# Nanobody swaps against a Saprospirales DUF5606 protein

The nanobody covers a surface of strands, loops and helices on a DUF5606 domain-containing protein from Saprospirales, where oily and aromatic side chains lie among polar and charged ones. All structures and binding changes here are computational predictions, not laboratory observations.

Target sequence: MNIKDLVVVTGIPGIQRIAASRNNGMMVEDLDSGKVHFASIRKHQFSPLESISIYTDDSDAVELKAVLQSMLDNLEETPPVPPNSKPEDLRMYFSKILPNYDRDQVHVSDIKKLIRWFHFLNERGFLTAAADEEE

Starting nanobody: QVQLVESGGGLVQPGGSLRLSCAASGFPFRFEGMTWVRQAPGKGPEWIATIITKDIRFYADSTKGRFTISRDNAKNTLYLQMTSLKPEDTALYYCARGNVWNSGGGLYDYRGPGTQVTVSS

Predicted structure:
């Protein structure tokens, strides 16, 4: 799974690539167009995907990387429901992916966003199942 | 419960140095970006520095070269090393989870009560 250089930036749609760091912001690249622009820390929150976590019901968290891997590992038996599914269907899906997720802190909108990120990343080859084997 | 507690402030002469600490508890500190903000009397809050990882740090132009943000994830502690202090650095300094624009909501909207820094001869 190759997400080390990826970042989400508030106010800029989609997942971006970190092109360079500056004192007061980050140069980010659109993954489809390759266009690079400056995003100021004063106007944007930066969330590198490697630092994103999902809260669990024991007051701790798991890495986004591990959740994406679980979604990938379960793809055949439990594919993601559509992001516009009913809240109960979204929660039921996510309970199979991360059974101990914190229901008070992880909202339906977070589950929708995670499903959208999964498809975006998988379509572009950023996700590789760690257990994939050649036989 | 999320808790952030700052310390290390005080009275210092111009040209002096201080190290501020921010003790964090109640959340997985190692995964969170952390920010220092200051507020002088009668002024709005001023962003000082943000650390996302030990290798990803941002600084306001006004403090670059004089202030260094760092973190110790094993101790759940955020630091601000301040040097070459000026009277204009006099302010209440507080740490916050996330950057300053996210401190108003959600999982990234917690700040400490602050520690006073006074730079005066």
């Amino acid at each position: 799974m190759n997400i080390k250089d990826l970042v989400v930036v508030t106010g800029i749609p989609g997942i971006q690539r970190i092109a360079a760091s500056r004192n007061n912001g980050m140069m980010v690249e659109d993954l489809d167009s390759g266009k690079v622009h400056f995003a100021s820390i004063r106007k944007h929150q930066f969330s590198p995907l490697e630092s994103i976590s999902i809260y669990t019901d024991d007051s701790d968290a798991v890495e986004l990387k591990a959740v994406l891997q679980s979604m990938l590992d379960n793809l055949e038996e439990t594919p993601p429901v559509p992001p516009n599914s009913k809240p109960e269907d979204l929660r039921m899906y996510f309970s199979k992916i991360l059974p101990n997720y914190d229901r008070d802190q992880v909202h339906v909108s977070d589950i929708k966003k995670l499903i959208r990120w999964f498809h975006f990343l998988n379509e572009r080859g950023f996700l590789t199942a760690a257990a994939d084997e050649e036989e | 419960q999320v808790q952030l507690v700052e310390s290390g402030g005080g009275l210092v002469q111009p040209g002096g140095s201080l190290r501020l600490s921010c003790a964090a508890s109640g959340f997985p500190f190692r995964f969170e970006g952390m920010t220092w903000v200051r507020q002088a009397p009668g002024k709005g809050p001023e962003w000082i520095a943000t650390i996302i990882t030990k290798d990803i740090r941002f600084y306001a132009d006004s403090t670059k070269g004089r202030f260094t943000i760092s973190r110790d994830n094993a101790k759940n502690t955020l630091y601000l090393q301040m040097t070459s202090l000026k009277p204009e650095d006099t302010a209440l300094y507080y740490c916050a989870r996330g950057n300053v624009w996210n401190s108003g909501g959600g999982l990234y909207d917690y700040r400490g009560p602050g520690t006073q820094v006074t730079v005066s001869s």

Numbering runs sequentially along each chain, with no antibody scheme. Each round is compared with the parent sequence, the best design so far. CDR1, CDR2 and CDR3 are the nanobody's binding loops.

## 1. What does F58Y do in CDR2?

The swap is expected to hurt. Binder F58 rests against target N23, G25, M26, I41 and F46, whereas the tyrosine variant cannot be placed reliably. Its added hydroxyl may be costly to bury among these partly oily neighbors. The starting design remains the parent sequence.

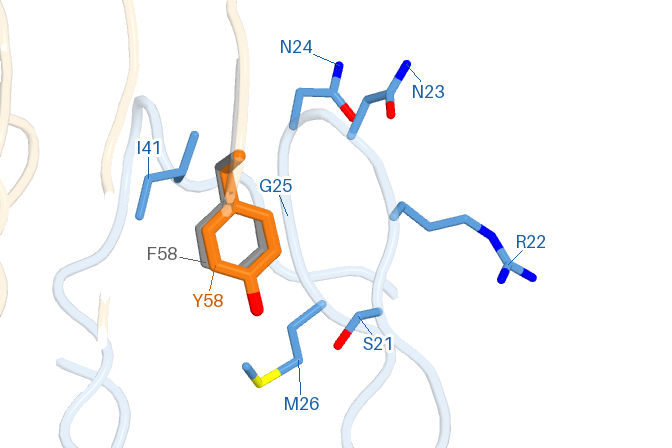
F58Y laid onto the earlier pose, with the old side chain gray, the new one orange, and target residues including N23, M26 and I41 blue. Throughout, dashed lines are the polar contacts of just the one model drawn; some don't hold up in repeat predictions, and the text doesn't count them.

## 2. How does N99T fare in CDR3?

The predicted effect is about neutral, and the swap is not kept. Binder N99 touches target I41 and Q45 and hydrogen-bonds to the target backbone at H44. Threonine bonds to Q45 instead, while binder T50 leaves target I41. One polar contact may roughly compensate for another.

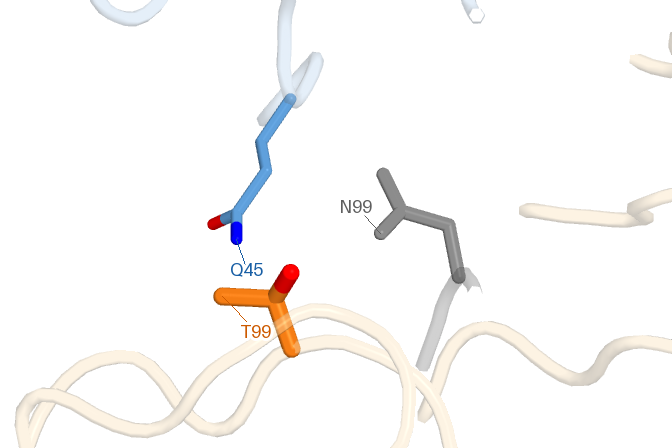
N99T beside target Q45, with the old binder laid onto the new pose.

## 3. What if L107K puts a charge in CDR3?

It is expected to help, and K107 joins the parent sequence. Neither side chain holds a lasting target contact, and binder T50 and N99 lose their packing against target I41 and Q45, respectively. Lysine generally suits water better than leucine does, but the contacts do not explain the gain.

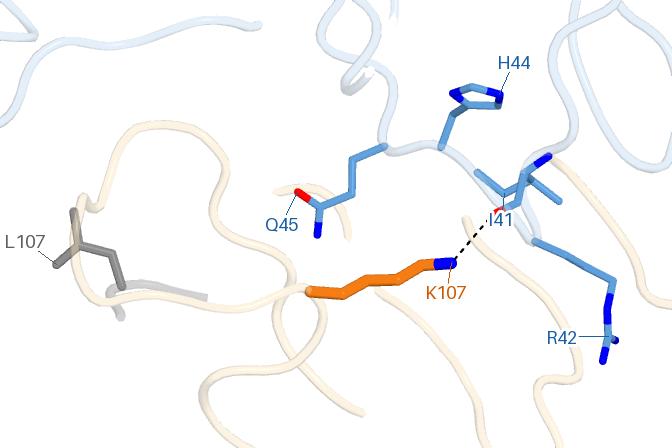
L107K with target I41, R42, H44 and Q45, the old binder superposed on the new pose.

## 4. What comes of F31L/T53G?

The predicted effect is strongly negative, so both swaps are dropped. In CDR1, F31 lies against target S53, A61 and E63, while T53 in CDR2 only grazes target E50 and S51. The variant has no dependable placement. Losing the flat ring could spoil the fit, and glycine could loosen CDR2, but their effects cannot be separated.

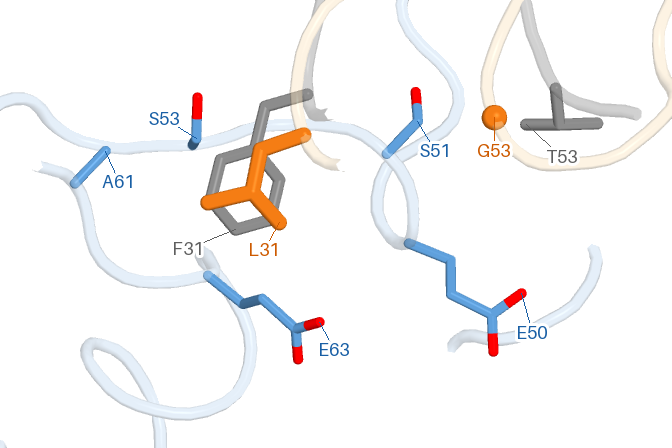
F31L/T53G with target E50, S51, S53, A61 and E63.

## 5. What happens when R30P/R97K replaces two arginines?

This pair is expected to hurt badly and is discarded. Binder R30 forms a salt bridge with target D60, and binder R97 brushes target Y55. Lysine retains a positive charge, but proline removes one and constrains the CDR1 backbone. The missing bridge is a plausible cause, though the swaps come together and the variant's binding arrangement is uncertain.

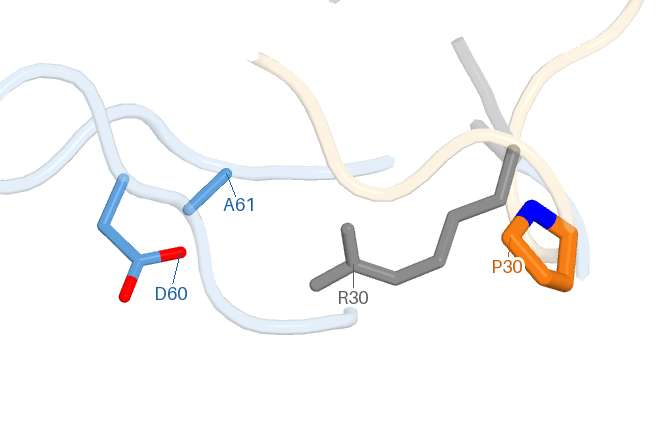
R30P with target D60 and A61.

## 6. How does T53L/N99P change the prediction?

The pair is expected to help greatly, and both swaps enter the parent sequence. Where threonine only skims target E50 and S51, binder L53 settles against them. In CDR3, P99 packs against target Q45, whereas N99 has no stable contact in the parent sequence. Target M26 also gains packing from binder I56 and F58, as does target N23 from binder Y59.

Leucine's longer reach may fill a gap, and proline may steady its loop. Neither can be credited alone.

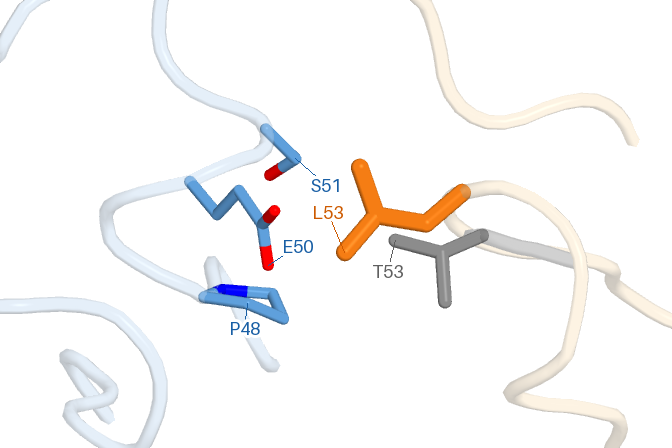
T53L beside target P48, E50 and S51.

## 7. What does E32Y do in CDR1?

Its predicted effect is negative, so the parent sequence keeps E32. Both glutamate and tyrosine hydrogen-bond to target Y55. However, binder R97 loses its bond to Y55, binder V100 loses its backbone bond to target Q45, and binder Y59 stops packing against target N23. The bulkier ring may preserve the local bond while unsettling others.

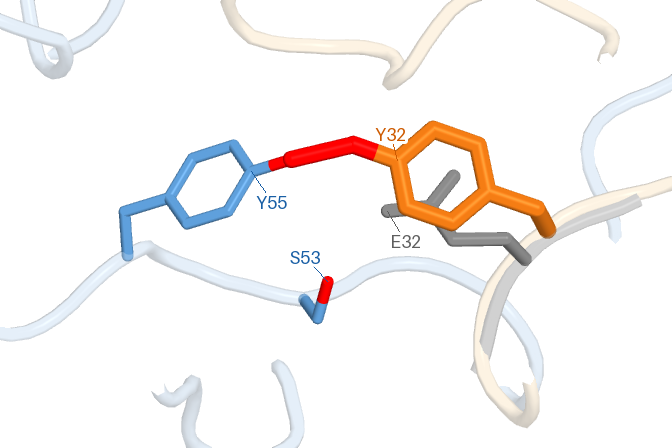
E32Y near target S53 and Y55.

## 8. How does Y59W/R97Q compare?

These swaps are expected to hurt, and neither is retained. In CDR2, W59 keeps tyrosine's packing and backbone-to-backbone bond with target N23, which gains further bonds from binder W59 and D61. In CDR3, Q97 gives up arginine's bond to target Y55.

Binder I56 also leaves target M26, and binder V100 and W101 lose their bonds to target Q45 and S53, respectively. These scattered losses seem to outweigh the gains at N23.

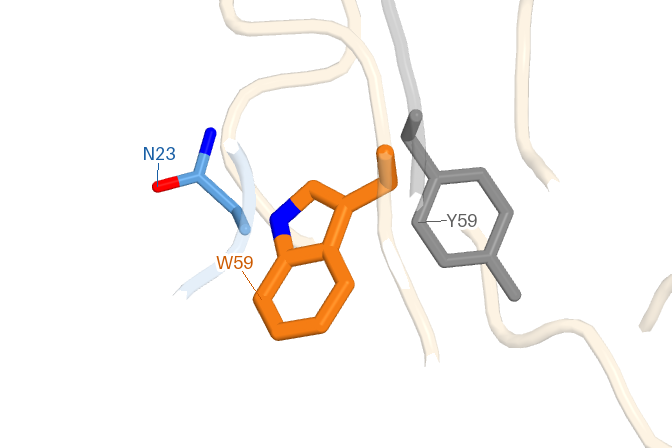
Y59W beside target N23.

## 9. What if I52W adds a ring to CDR2?

The predicted effect is sharply negative, and isoleucine stays. Binder I52 nestles against target F46 and P48, a natural match for a compact, oily side chain. Tryptophan keeps both contacts and reaches target S51, but binder F58 and Y59 lose packing against target N23, and binder V100 loses its backbone bond to target Q45. The large ring may act as a wedge.

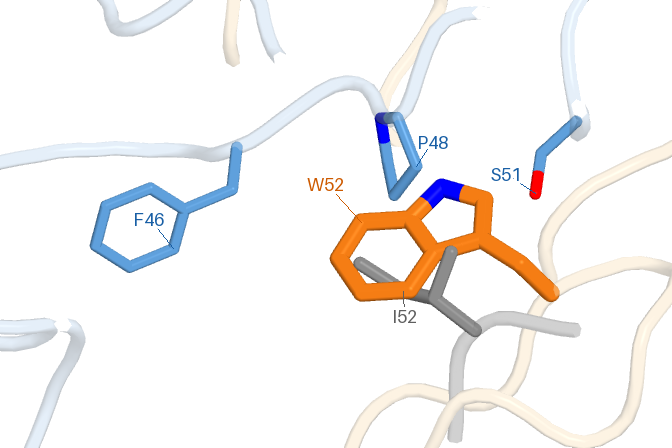
I52W with target F46, P48 and S51.

## 10. What follows from F31M/F58Y?

Together they are expected to hurt severely, leaving the parent sequence unchanged. Binder F31 covers target S53, A61 and E63, and binder F58 covers the patch around target M26, I41 and F46. No trustworthy arrangement emerges for the variant. F58Y is already unfavorable alone in an earlier background, and flexible methionine may be a poor substitute for the other ring.

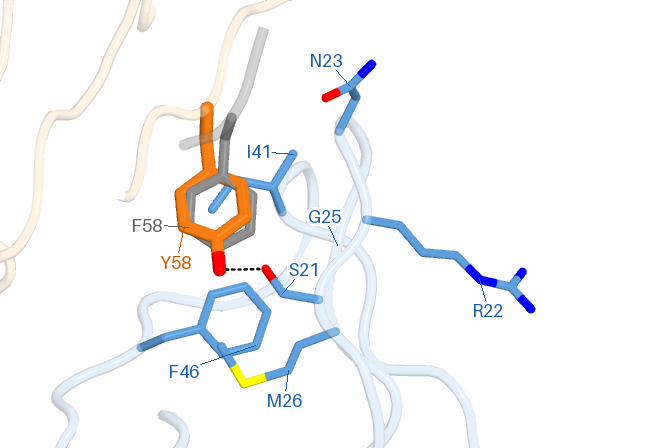
F58Y among target residues including N23, M26, I41 and F46.

## 11. What does W101N do in CDR3?

The swap is expected to hurt and is set aside. Binder W101 lies against target I52, D110, K113 and W117 and hydrogen-bonds to the backbone of target S53. Asparagine sustains none of this, probably because it is too small and polar to span the patch. Binder F58, R97 and N102 also lose contacts with target M26, Y55 and D110, respectively.

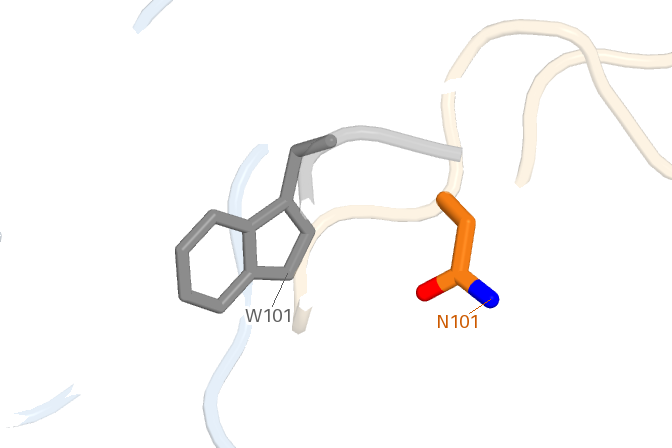
W101N with the old binder laid onto the new pose and no target residue near enough to draw.

## 12. What about E32H/W101F?

Here the predicted effect is strongly negative, and neither swap carries forward. Binder H32 still bonds to target Y55. Binder F101 touches target I52, D110 and W117 and trades K113 for L114, but it lacks tryptophan's ring NH and loses the bond to target S53.

The three contacts lost with E32Y disappear again, so the cost could come from either position.

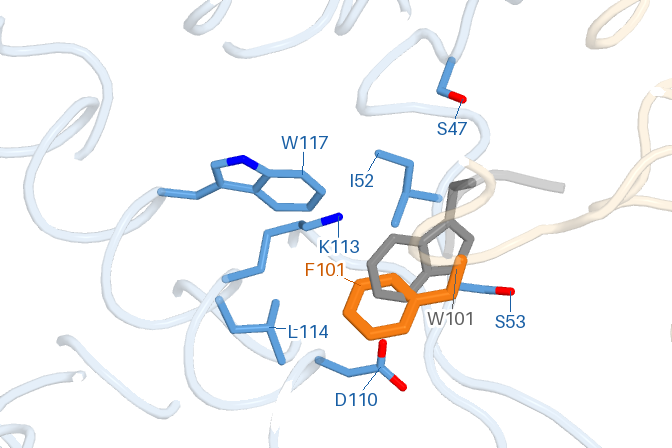
W101F with target residues including I52, S53, D110, K113, L114 and W117.

## 13. How does the binder respond to P28L/N102D?

The pair is expected to hurt a great deal and is dropped. Binder P28 leans on target Y55, while leucine only skims target Y55, S59 and A61. Binder N102 packs against and hydrogen-bonds to target D110, while aspartate merely brushes target R42. Repulsion between the two aspartates may contribute. Binder E32 also loses its bond to Y55, and binder I56 and F58 leave target M26.

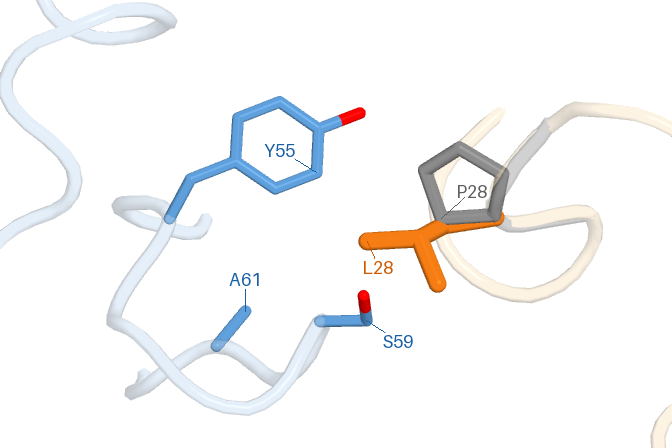
P28L with target Y55, S59 and A61, the old binder overlaid on the new pose.

## 14. What does E32Y/V100Q do?

The predicted effect is positive, and both swaps pass into the parent sequence. Binder Y32 keeps the bond to target Y55, Q100 keeps valine's backbone bond to target Q45, and binder P99 adds another to Q45. As in round 7, binder Y59 loses packing against target N23 and binder R97 loses its bond to Y55.

Since E32Y alone is unfavorable in the same parent sequence, V100Q makes the difference here, perhaps by helping the CDR3 backbone stay against Q45. Its effect without Y32 is untested.

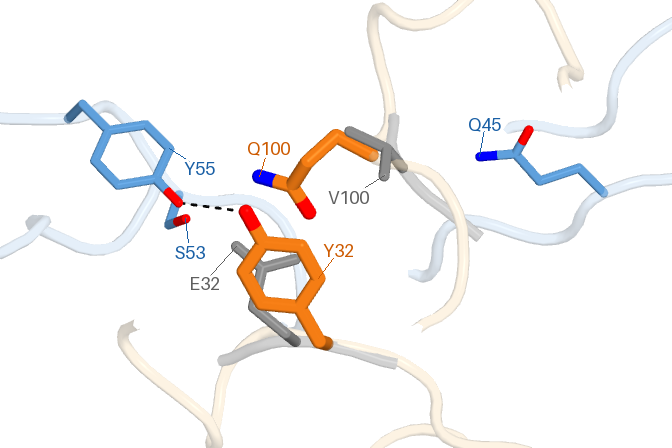
E32Y/V100Q with target Q45, S53 and Y55.

## 15. Where does F31H/I52Y lead?

It is expected to hurt substantially, so the parent sequence stands. Of phenylalanine's target partners S53, A61 and E63, binder H31 keeps only A61. Binder Y52 holds target P48 but exchanges F46 for S51. Binder L53 and F58 lose target P48 and N23, respectively, although binder W101 gains target I54. A smaller, polar ring in CDR1 and extra bulk in CDR2 may both disturb the fit.

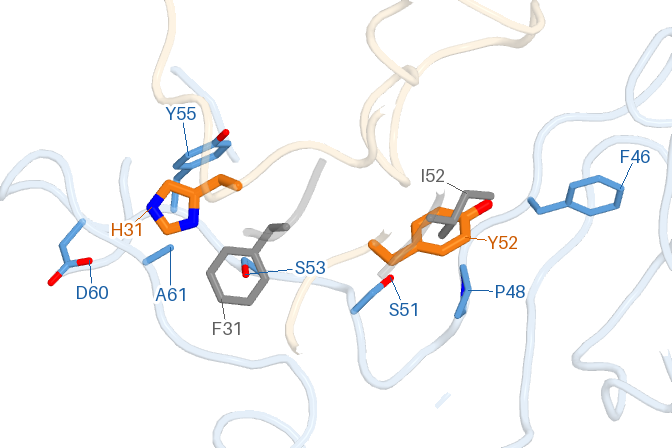
F31H/I52Y with target residues including F46, P48, S51, S53 and A61.

## 16. What if P28V/W101V introduces two valines?

The predicted effect is heavily negative, and both are discarded. Binder V28 loses proline's contact with target Y55. Binder V101 reaches only target I52, giving up D110, K113, L114, W117 and the bond to the S53 backbone. Binder P99 and Q100 lose their bonds to target Q45, as does binder N102 to target D110. Valine seems too short to replace tryptophan, though P28V may share the cost.

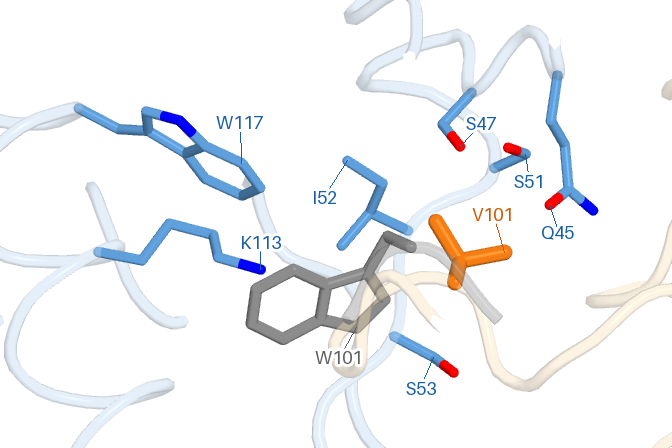
W101V with target residues including I52, S53, K113 and W117.

## 17. How does S103M/G105N affect CDR3?

These swaps are expected to hurt greatly and are not adopted. Binder S103 grazes target Q45, and binder G105 grazes target T10 and Q45. Methionine finds packing against target I54, while asparagine has no consistent partner. Meanwhile, the bonds from binder P99 and Q100 to Q45, and from binder N102 to target D110, disappear. The loop may rearrange, gaining an oily contact at the expense of its hydrogen bonds.

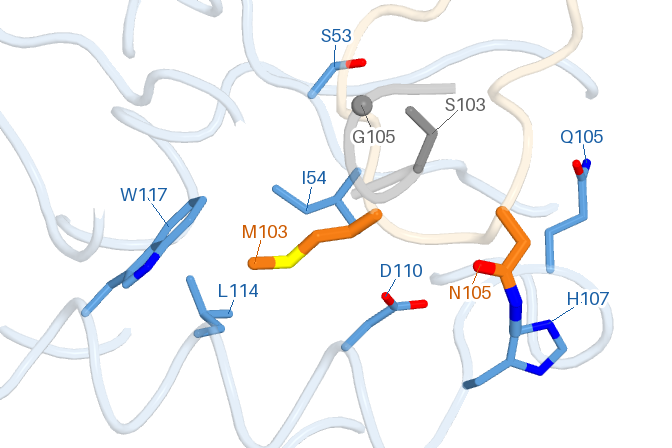
S103M/G105N with target residues including I54, D110 and W117, the old binder laid onto the new pose.

## 18. What is the effect of P99S/G105N?

The predicted effect is roughly neutral, so the parent sequence is retained. Binder S99 keeps the backbone bond to target Q45 without proline's packing. Binder N105 lacks glycine's faint contacts with target T10 and Q45, and binder Q100 loses its bond to Q45. The contacts do not show why these losses cost so little. Tolerance of G105N here casts suspicion on S103M in round 17, without isolating it.

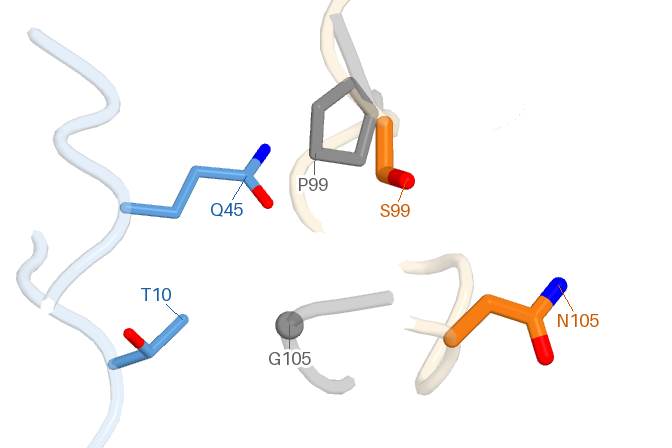
P99S/G105N with target T10 and Q45.

## Which design comes out on top?

The round 14 variant leads the series, with predicted binding far better than the start. It carries E32Y/T53L/N99P/V100Q/L107K, and its interface is modelled with confidence.

Final nanobody: QVQLVESGGGLVQPGGSLRLSCAASGFPFRFYGMTWVRQAPGKGPEWIATIILKDIRFYADSTKGRFTISRDNAKNTLYLQMTSLKPEDTALYYCARGPQWNSGGGKYDYRGPGTQVTVSS

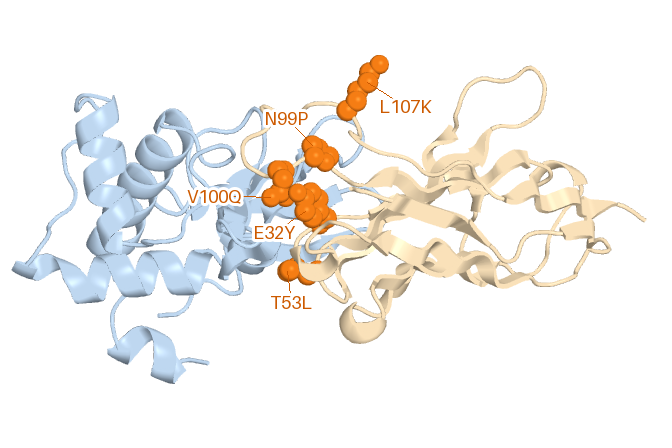
The whole final complex, with the target pale blue, the binder pale orange, and side chains that differ from the start as orange spheres.

## What does this target want from a binder?

In CDR1, the predictions favor phenylalanine at 31 across target S53, A61 and E63, a positive R30 opposite target D60, and compact P28 against target Y55, although all three are varied only in pairs. Binder Y32 bonds to Y55 and is favored in the company of Q100.

In CDR2, they favor oily side chains of fitting size: I52 against target F46 and P48, L53 against target P48, E50 and S51, and F58 against the patch around target M26, I41 and F46. Binder I56 and framework W47 add packing, and the backbone of binder Y59 bonds to target N23.

In CDR3, they favor backbone bonds from 99 and 100 to target Q45, and neutral, polar N102 beside target D110. Tryptophan at 101 offers both a broad face for the patch around target I52 and W117 and a bond to target S53. Lysine is preferred over leucine at 107, despite having no regular partner.

The predictions argue against larger rings at binder 52, a hydroxyl at 58 and smaller side chains at 101. Paired swaps also suggest avoiding an acid at 102 and methionine at 103. Above all, they disfavor gaining a local contact while disturbing the packing and hydrogen bonds elsewhere.